# Reviewing a minibinder against a Pseudoalteromonas HEPN domain protein

The surface that the binder covers on this target, a HEPN domain-containing protein from an unclassified Pseudoalteromonas, combines exposed helical side chains with loops that offer backbone hydrogen bonds. The 71-residue binder meets it mainly with its first helix and first strand.

Target sequence: MKDEKYISLVCDCLLAFQMLEEGLKILIIGSYEIIAKSTPEEIDFKFDYGSIDDLALKMLIKKYIAVTSNNELIQALKSKDLTKWRNFFAHNAFHHELMKRNSKSQYTEHSYEDLMLVREKIHRLNNDLTKEVIKLRKVKDSI

Starting binder: MSPYELLIKIVKEAFKKFLEYLKENNIEYKSVVGLNIARNEDGKTITYAIVYETKDGDVEEEYFSVDLKDL

Computed backbone of the complex, before any changes:
Amino acid sequence: MKDEKYISLVCDCLLAFQMLEEGLKILIIGSYEIIAKSTPEEIDFKFDYGSIDDLALKMLIKKYIAVTSNNELIQALKSKDLTKWRNFFAHNAFHHELMKRNSKSQYTEHSYEDLMLVREKIHRLNNDLTKEVIKLRKVKDSI
Amino acid sequence: MSPYELLIKIVKEAFKKFLEYLKENNIEYKSVVGLNIARNEDGKTITYAIVYETKDGDVEEEYFSVDLKDL
């Protein structure tokens, strides 16, 4: 029961980070599509859209910040903890569970309450990115 | 104004200045491969970098700025 709640929270956070990364990819690609359509004919604009799909979260944040003017979202995405949390859930969260099973005393970095706060933060970011996608599609459809 | 409407205005101004830069410096280029935007801390100006490929295959950046009220 206790382990099941922890595992469920870790899985929720992993899914939320995957959604965040996909949302960022959509926003980056869509922003460059707007740039391309707004580029004068005399400019040969060539952007490698395939280069976005393989980027880690840190690079996705950097790329999106470079094409957006939404300052509030920029500040939220610049959180130094965001990349650390993504790496924790991707690489360490289940390792900590396995170490508990082995009765080894391991450094436990994060409380359940801390992980719940992280989930809430990522969820708010995903909601904000969804709003940005809607705005982006509206502008893209109008040009 | 939405961020994406502002992006359109920035792009048009950025490439206008880039074309003037190419002409004034007699620069031949192959293609533009990126546009990077940075908001200045004064809140009044935007700096942008046009990333382009030269005729020789090198990647160069040229920097420009614009006052938001001029967009």
């Amino acid at each position: 029961m206790k382990d099941e709640k922890y595992i469920s929270l870790v899985c929720d956070c992993l899914l939320a980070f995957q959604m965040l990364e996909e949302g960022l990819k959509i926003l980056i690609i869509g922003s460059y599509e707007i740039i391309a359509k707004s580029t004068p004919e005399e400019i040969d604009f060539k952007f490698d859209y395939g280069s976005i799909d393989d980027l880690a979260l840190k690079m996705l944040i950097k790329k999106y910040i470079a094409v957006t003017s939404n300052n509030e979202l920029i500040q939220a995405l610049k959180s130094k903890d965001l990349t650390k949390w993504r790496n924790f859930f991707a690489h360490n969260a289940f390792h900590h569970e396995l170490m508990k099973r082995n009765s080894k005393s391991q450094y436990t970095e994060h409380s359940y309450e801390d992980l719940m706060l992280v989930r809430e933060k990522i969820h708010r970011l995903n909601n904000d990115l969804t709003k940005e996608v809607i705005k982006l599609r509206k502008v893209k459809d109008s040009i | 104004m939405s961020p994406y409407e502002l992006l359109i205005k920035i792009v048009k101004e950025a490439f206008k200045k880039f074309l003037e830069y190419l002409k004034e410096n007699n620069i031949e280029y192959k293609s533009v491969v990126g546009l990077n935007i940075a908001r200045n801390e004064d809140g009044k100006t935007i700096t942008y970098a046009i990333v382009y490929e030269t005729k020789d295959g090198d990647v160069e950046e040229e920097y420009f700025s614009v006052d938001l009220k001029d967009l």

The binder's helix lies across target I34, I35 and S38 and reaches the loop containing target P40 and I43. On the strand, binder V32 pairs with the backbone of target D44 and K46, and binder I37 with that of target A66.

All structures here are computed, and so is every judgment of whether a change helps or harms binding; nothing is measured. Each candidate is built on the best design so far, called the template, and compared with it. Changes always refer to binder residues.

## I8M

With the template as the baseline, I8M lowers predicted affinity for the target. Isoleucine and methionine both rest against target I34 from the binder's helix, so the contacts do not explain the loss. The longer, more flexible chain may cost more to hold in place. The template keeps I8.

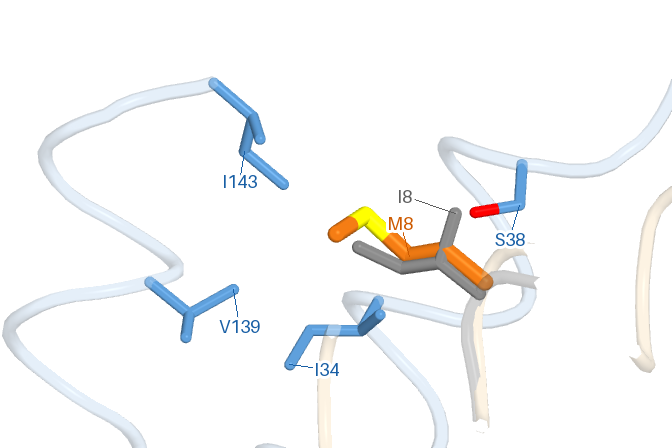
Binder change I8M near target I34, S38, V139 and I143, with the old side chain in gray, the new one in orange and target residues in blue. Throughout, dashed lines are the polar contacts of just the one model drawn; the text goes by what most predictions agree on, which may be fewer bonds.

## L7F

In a word, the prediction for L7F is neutral. Leucine at this helix position contacts target S31, I34 and I35. Phenylalanine keeps the isoleucines and trades S31 for target V67, which suggests that either hydrophobic shape suits the patch. Elsewhere, binder F15 gains target I35 and binder N36 hydrogen-bonds to target Y32, while binder F18 loses target I43. The template stays as it is.

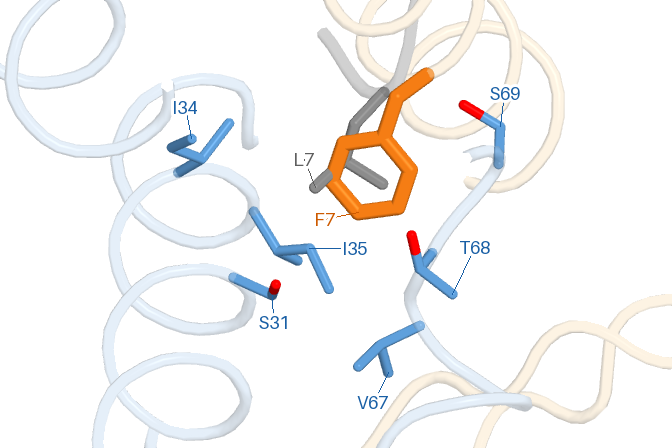
Binder change L7F with target S31, I34, I35 and V67.

## Y4E

Following Y4E, predicted binding is essentially unaltered. Early in the helix, the tyrosine hydrogen-bonds to target Y64 and E132 and lies against target I34, K135, L136 and V139. Glutamate retains only K135, L136 and V139, and brings a negative charge close to target E132. New contacts from binder P3 and L6 to target S69 may compensate for this apparently poor exchange. Y4 remains in the template.

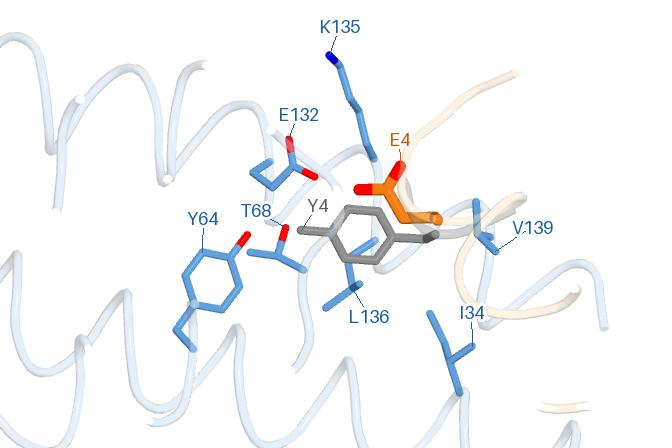
Binder change Y4E with target Y64, E132, K135, L136 and V139.

## L35M

With L35M, binding is expected to increase relative to the template. Both versions of this strand residue make a backbone hydrogen bond to target Y32 and lean on target I35. The added contact comes from neighboring binder N36, which now hydrogen-bonds to target Y32. Unbranched methionine may let the strand settle more comfortably. This candidate becomes the template.

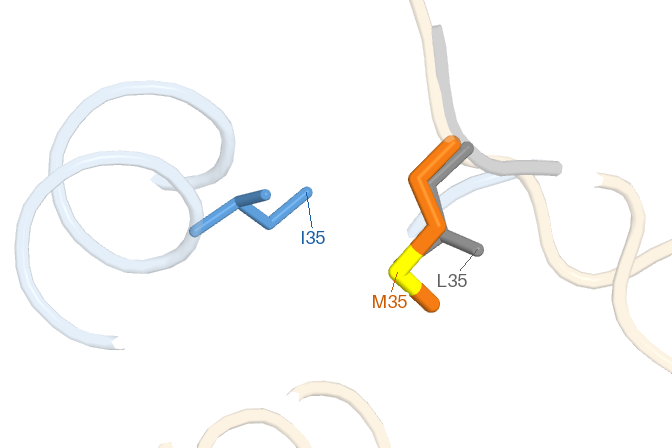
Binder change L35M beside target I35.

## I8A

Binding under I8A is predicted to improve. In the current template, isoleucine contacts target I34, V139 and I143, whereas alanine only grazes target I34, S38 and I143. One helical turn along, binder K12 gains contact with target S38. Together with I8M, this suggests that a small side chain lets the helix seat better, and alanine's preference for helices may also help. A8 is carried forward.

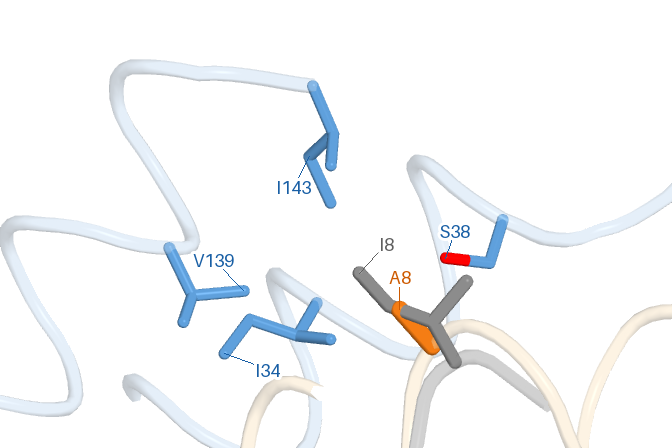
Binder change I8A with target I34, S38, V139 and I143.

## M35Y, I37M and R39E

Against the template, the combination of M35Y, I37M and R39E lowers predicted affinity. All three lie on the strand. Tyrosine keeps the contacts of M35 with target Y32 and I35. M37 preserves the backbone pairing with target A66, but packs only against target V67, where isoleucine also covers A66 and T68. R39 has no stable partner in the template, and E39 merely brushes target N71.

Binder Y29 also gains contact with target I43. Thinner packing at position 37 is a possible cause of the loss, but this candidate cannot separate the changes. None is kept.

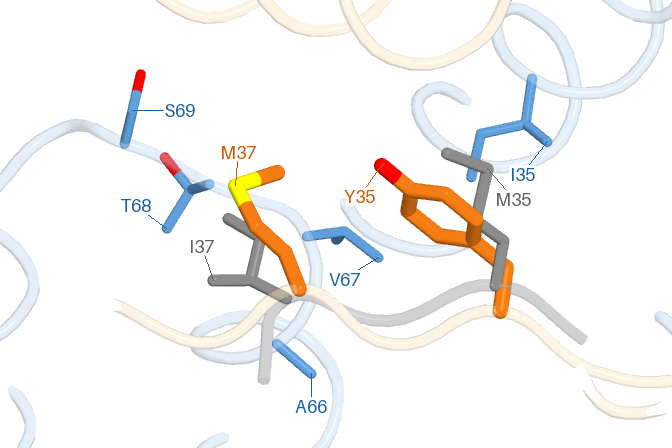
Binder changes I37M and M35Y with target I35, A66, V67 and T68.

## S31A

The modelled effect of S31A is best summed up as neutral. Serine and alanine both sit against target D44 and K46 at the start of the binder's strand, so the hydroxyl appears dispensable. The template retains serine.

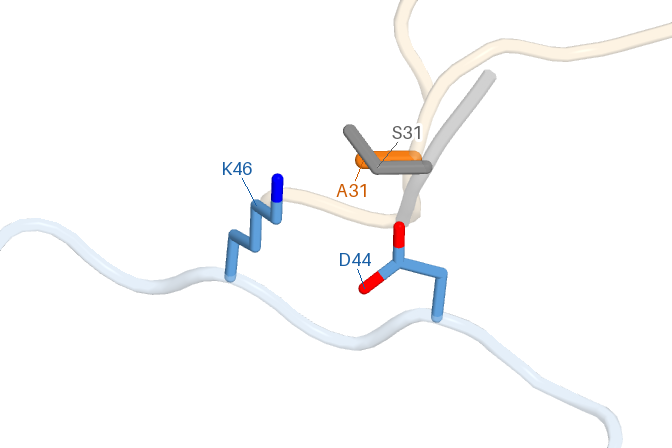
Binder change S31A beside target D44 and K46.

## M35Y

Following M35Y alone, predicted binding is reduced. The backbone hydrogen bond to target Y32 and the packing against target I35 both persist, but the ring finds no new partner, and binder I37 loses its packing against target A66. In these surroundings, the added bulk may nudge the strand out of position. The template keeps M35.

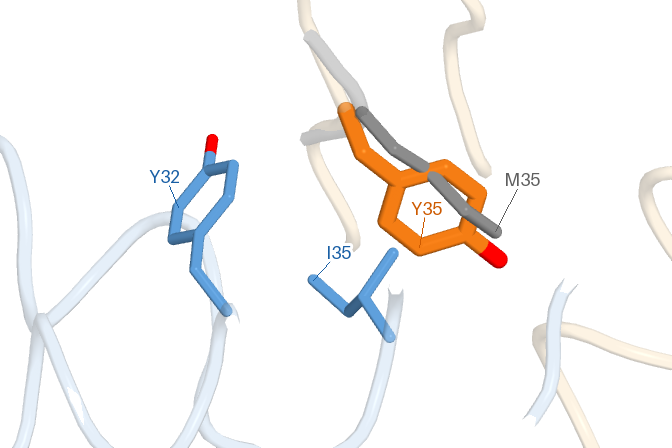
Binder change M35Y with target Y32 and I35.

## F15N, M35Y and N36E

When F15N, M35Y and N36E come together, binding is expected to increase over the template. On the helix, N15 keeps phenylalanine's contacts with target T39, P40 and I43 and adds hydrogen bonds to T39 and the backbone of target S38. On the strand, Y35 retains its contacts with target Y32 and I35, and now also reaches target F45 and hydrogen-bonds to T39. E36 stays against target A66 but lacks the asparagine's hydrogen bond to Y32. Binder Y29 gains a hydrogen bond to the backbone of target D44.

Since tyrosine alone is unfavorable, its surroundings evidently matter. Removing the ring at position 15 may give it room to reach target T39, although no single change can be credited. All three enter the template.

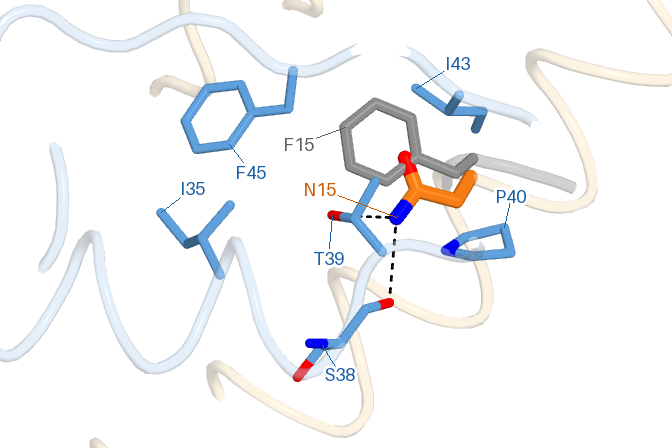
Binder change F15N with target S38, T39, P40, I43 and F45.

## K12A, N15F and Y35W

Predicted binding under K12A, N15F and Y35W is severely impaired. A12 scarcely reaches target S38, where lysine rests in the template. F15 still contacts target T39, P40 and I43, but cannot make the asparagine's hydrogen bonds. W35 keeps target Y32 and I35 while losing target F45 and the hydrogen bond to T39.

Crowding by two large rings and the loss of polar partners for target T39 are both plausible causes, and the share of each change is unknown. The template is unchanged.

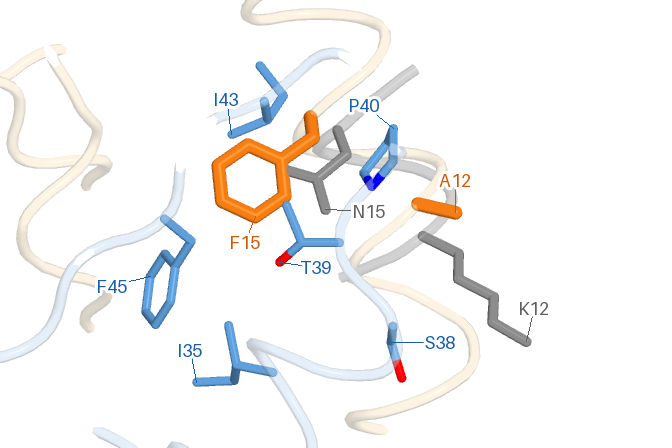
Binder changes N15F and K12A with target S38, T39, P40 and I43.

## I37M

Taking the template as the baseline, I37M lowers predicted affinity. The backbone pairing with target A66 survives, as do contacts with target V67 and T68, but packing against A66 disappears, just as in the earlier combination containing this change. Isoleucine branches near the backbone and favors strands, so it probably holds this edge more firmly. I37 stays.

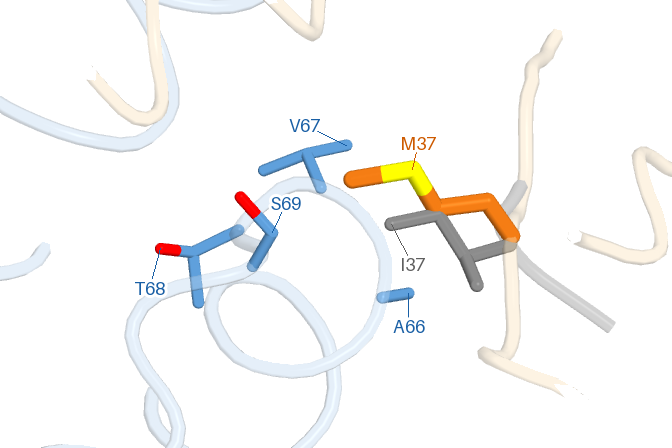
Binder change I37M with target A66, V67, T68 and S69.

## V11I, N15L and S31T

Summed up, the prediction for V11I, N15L and S31T is much worse. On the helix, I11 contacts target I35 and S38 as valine does. L15 retains the packing against target T39, P40 and I43 without the asparagine's hydrogen bonds. On the strand, T31 gains hydrogen bonds to target D44 and its backbone but leaves target K46.

Binder Y35 also loses its hold on target T39 and F45. The region around T39 again looks disturbed, although the blame cannot be assigned to one change. The template takes none of them.

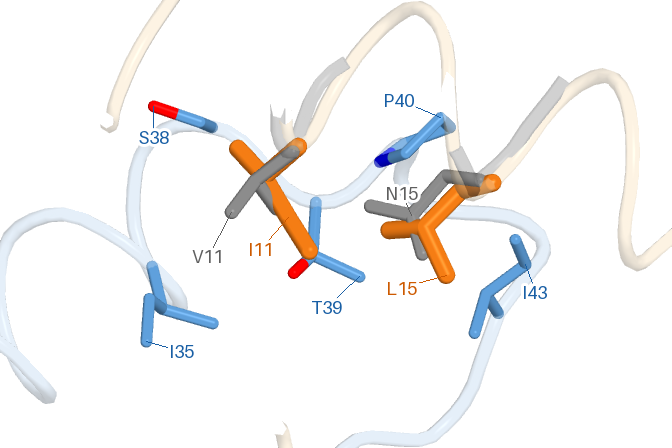
Binder changes N15L and V11I with target I35, S38, T39, P40 and I43.

## S2N

Following S2N, modelled binding is reduced. The serine, just ahead of the helix, only skims target V139. Asparagine lies against target K135 and hydrogen-bonds to its backbone, while binder P3 loses target N70. The new bond may pull the start of the helix away from a better position. S2 is retained.

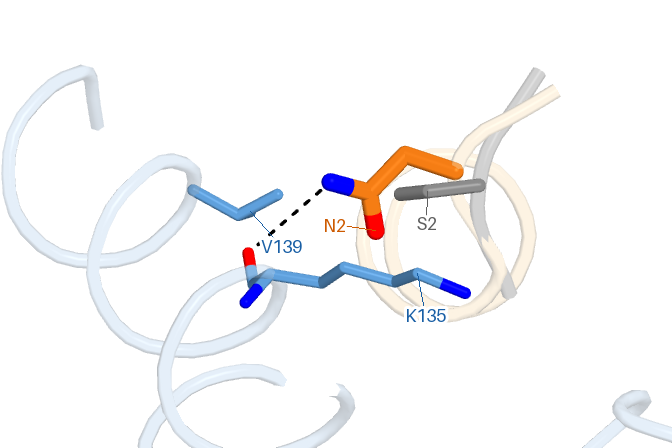
Binder change S2N near target K135 and V139.

## K12Y

With K12Y, binding is expected to decrease relative to the template. Lysine rests on target S38, which the tyrosine hardly reaches. Binder Y35 also loses its hydrogen bond to target T39, and binder I37 its packing against target A66. A rigid ring on the helix may therefore shift the strand as well. The template keeps K12.

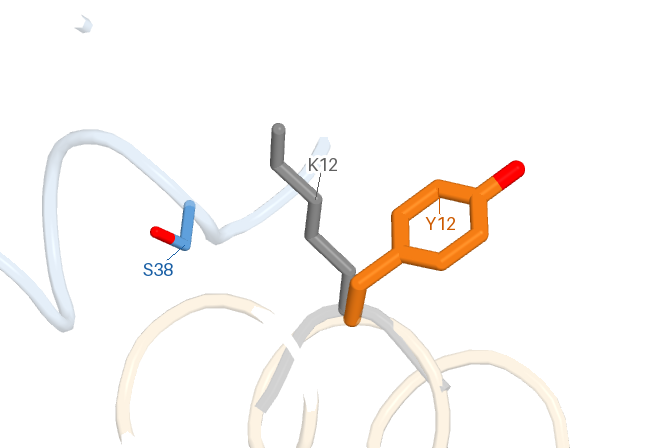
Binder change K12Y beside target S38.

## E36Y

Binding under E36Y is predicted to be preserved. Glutamate contacts target A66 and tyrosine only grazes it, which suggests that this strand side chain contributes little. E36 remains in the template.

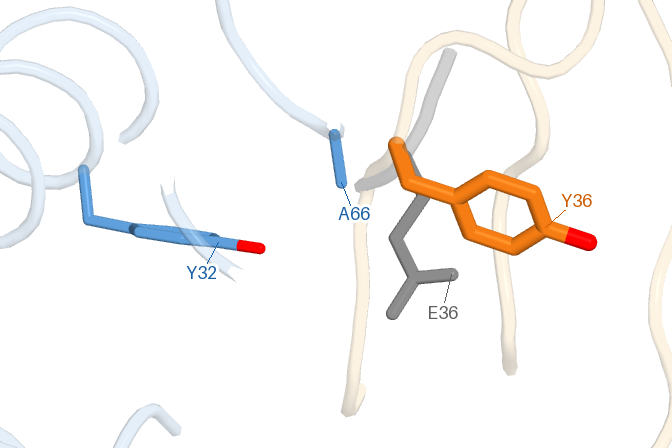
Binder change E36Y near target Y32 and A66.

## L6N

Relative to the template, L6N sharply lowers predicted affinity. Leucine only brushes target S69 and asparagine has no lasting contact, so the interface contacts do not account for a drop this large. Leucine may support the binder's own fold, and asparagine is a poorer helix former. L6 stays.

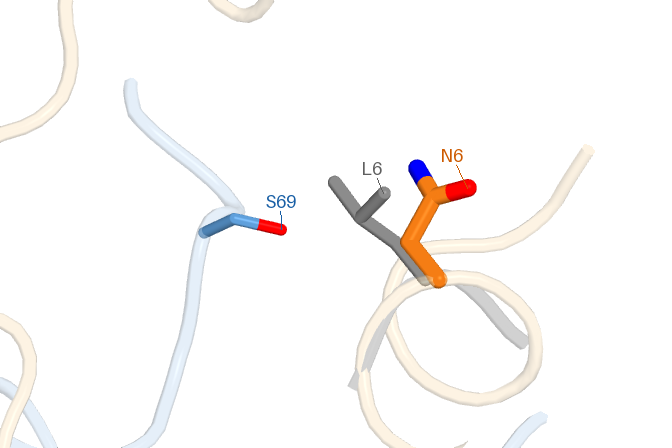
Binder change L6N near target S69.

## L7E

Put briefly, the modelled result of L7E is far worse. Glutamate gives up leucine's packing against target S31, I34 and I35 and makes only glancing contact with target V67. Nearby, binder P3 loses target N70, and binder Y4 loses its hydrogen bond to target Y64 and its packing against target E132. Since phenylalanine is tolerated here, the likely problem is placing a charge against a hydrophobic patch. The template keeps L7.

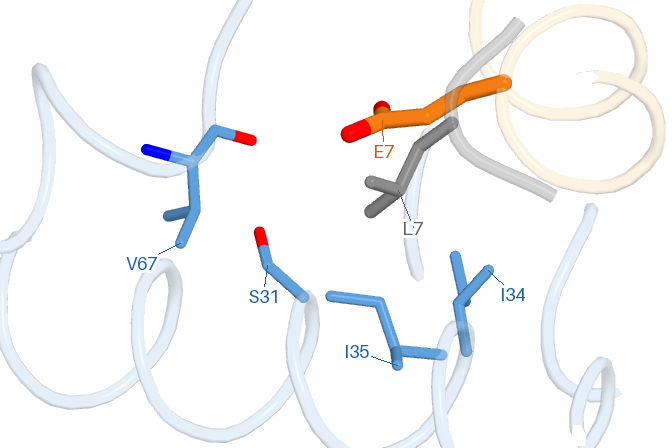
Binder change L7E with target S31, I34, I35 and V67.

## Y35Q

Following Y35Q, predicted binding is enhanced. Glutamine preserves the backbone hydrogen bond to target Y32, the packing against target I35 and F45, and the hydrogen bond to target T39. Binder L19 gains target P40, while binder N15 loses contact with T39 and its hydrogen bond to the backbone of target S38.

A slimmer side chain may do the tyrosine's job with less crowding. The result also suggests that the hydrogen bonds of N15 are not essential. This candidate becomes the template.

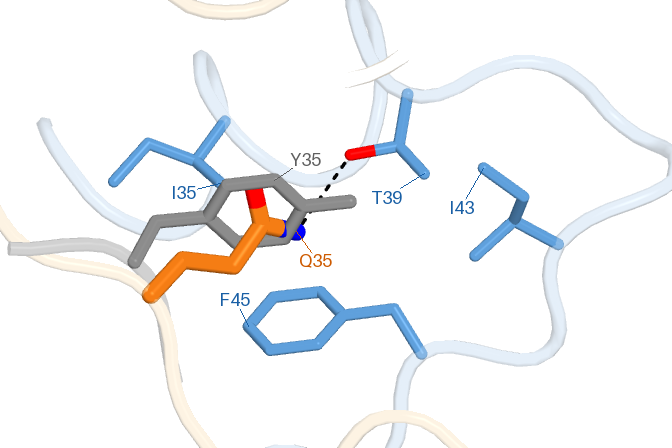
Binder change Y35Q with target I35, T39, I43 and F45.

## The final design

The best design overall is the Y35Q candidate, which differs from the start by I8A, F15N, L35Q and N36E. It is predicted to bind far better than the starting binder, and its modelled interface is confident.

Final sequence: MSPYELLAKIVKEANKKFLEYLKENNIEYKSVVGQEIARNEDGKTITYAIVYETKDGDVEEEYFSVDLKDL

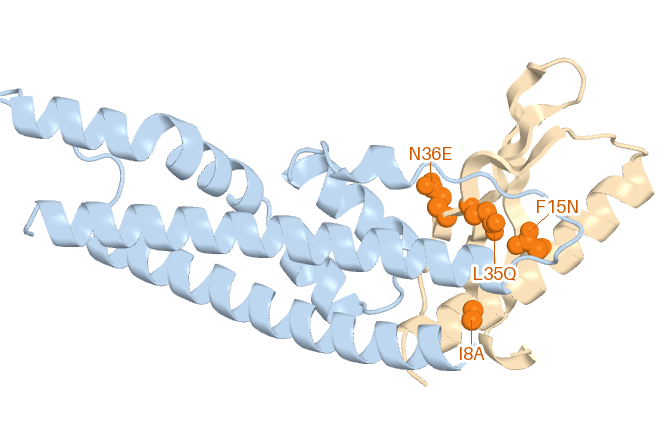
The whole final complex, with the target in pale blue, the binder in pale orange and the side chains that differ from the start as orange spheres.

## What the predictions favor on this target

The predictions favor a helix with a hydrophobic side chain, leucine or phenylalanine, at binder position 7 against target I34 and I35, and a small alanine at position 8. Binder V11 and K12 continue this face to target S38, and binder F18 and L19 cover target I43. Binder Y4 touches much of the target, yet glutamate there is roughly equivalent.

On the strand, the interface rests on backbone hydrogen bonds from binder V32 to target D44 and K46, from Q35 to target Y32, and from I37 to target A66. Isoleucine is preferred over methionine at position 37. The favored arrangement around target T39 is glutamine at binder position 35, able both to pack and to hydrogen-bond, alongside asparagine at position 15, although that asparagine is never tested alone. Binder positions 31 and 36 tolerate alanine and tyrosine, respectively.

The models argue against a negative charge at binder position 7, methionine at 8, tyrosine at 12, asparagine at 2, and large rings at 15 and 35 together. They also favor keeping binder L6, however little of the target it touches.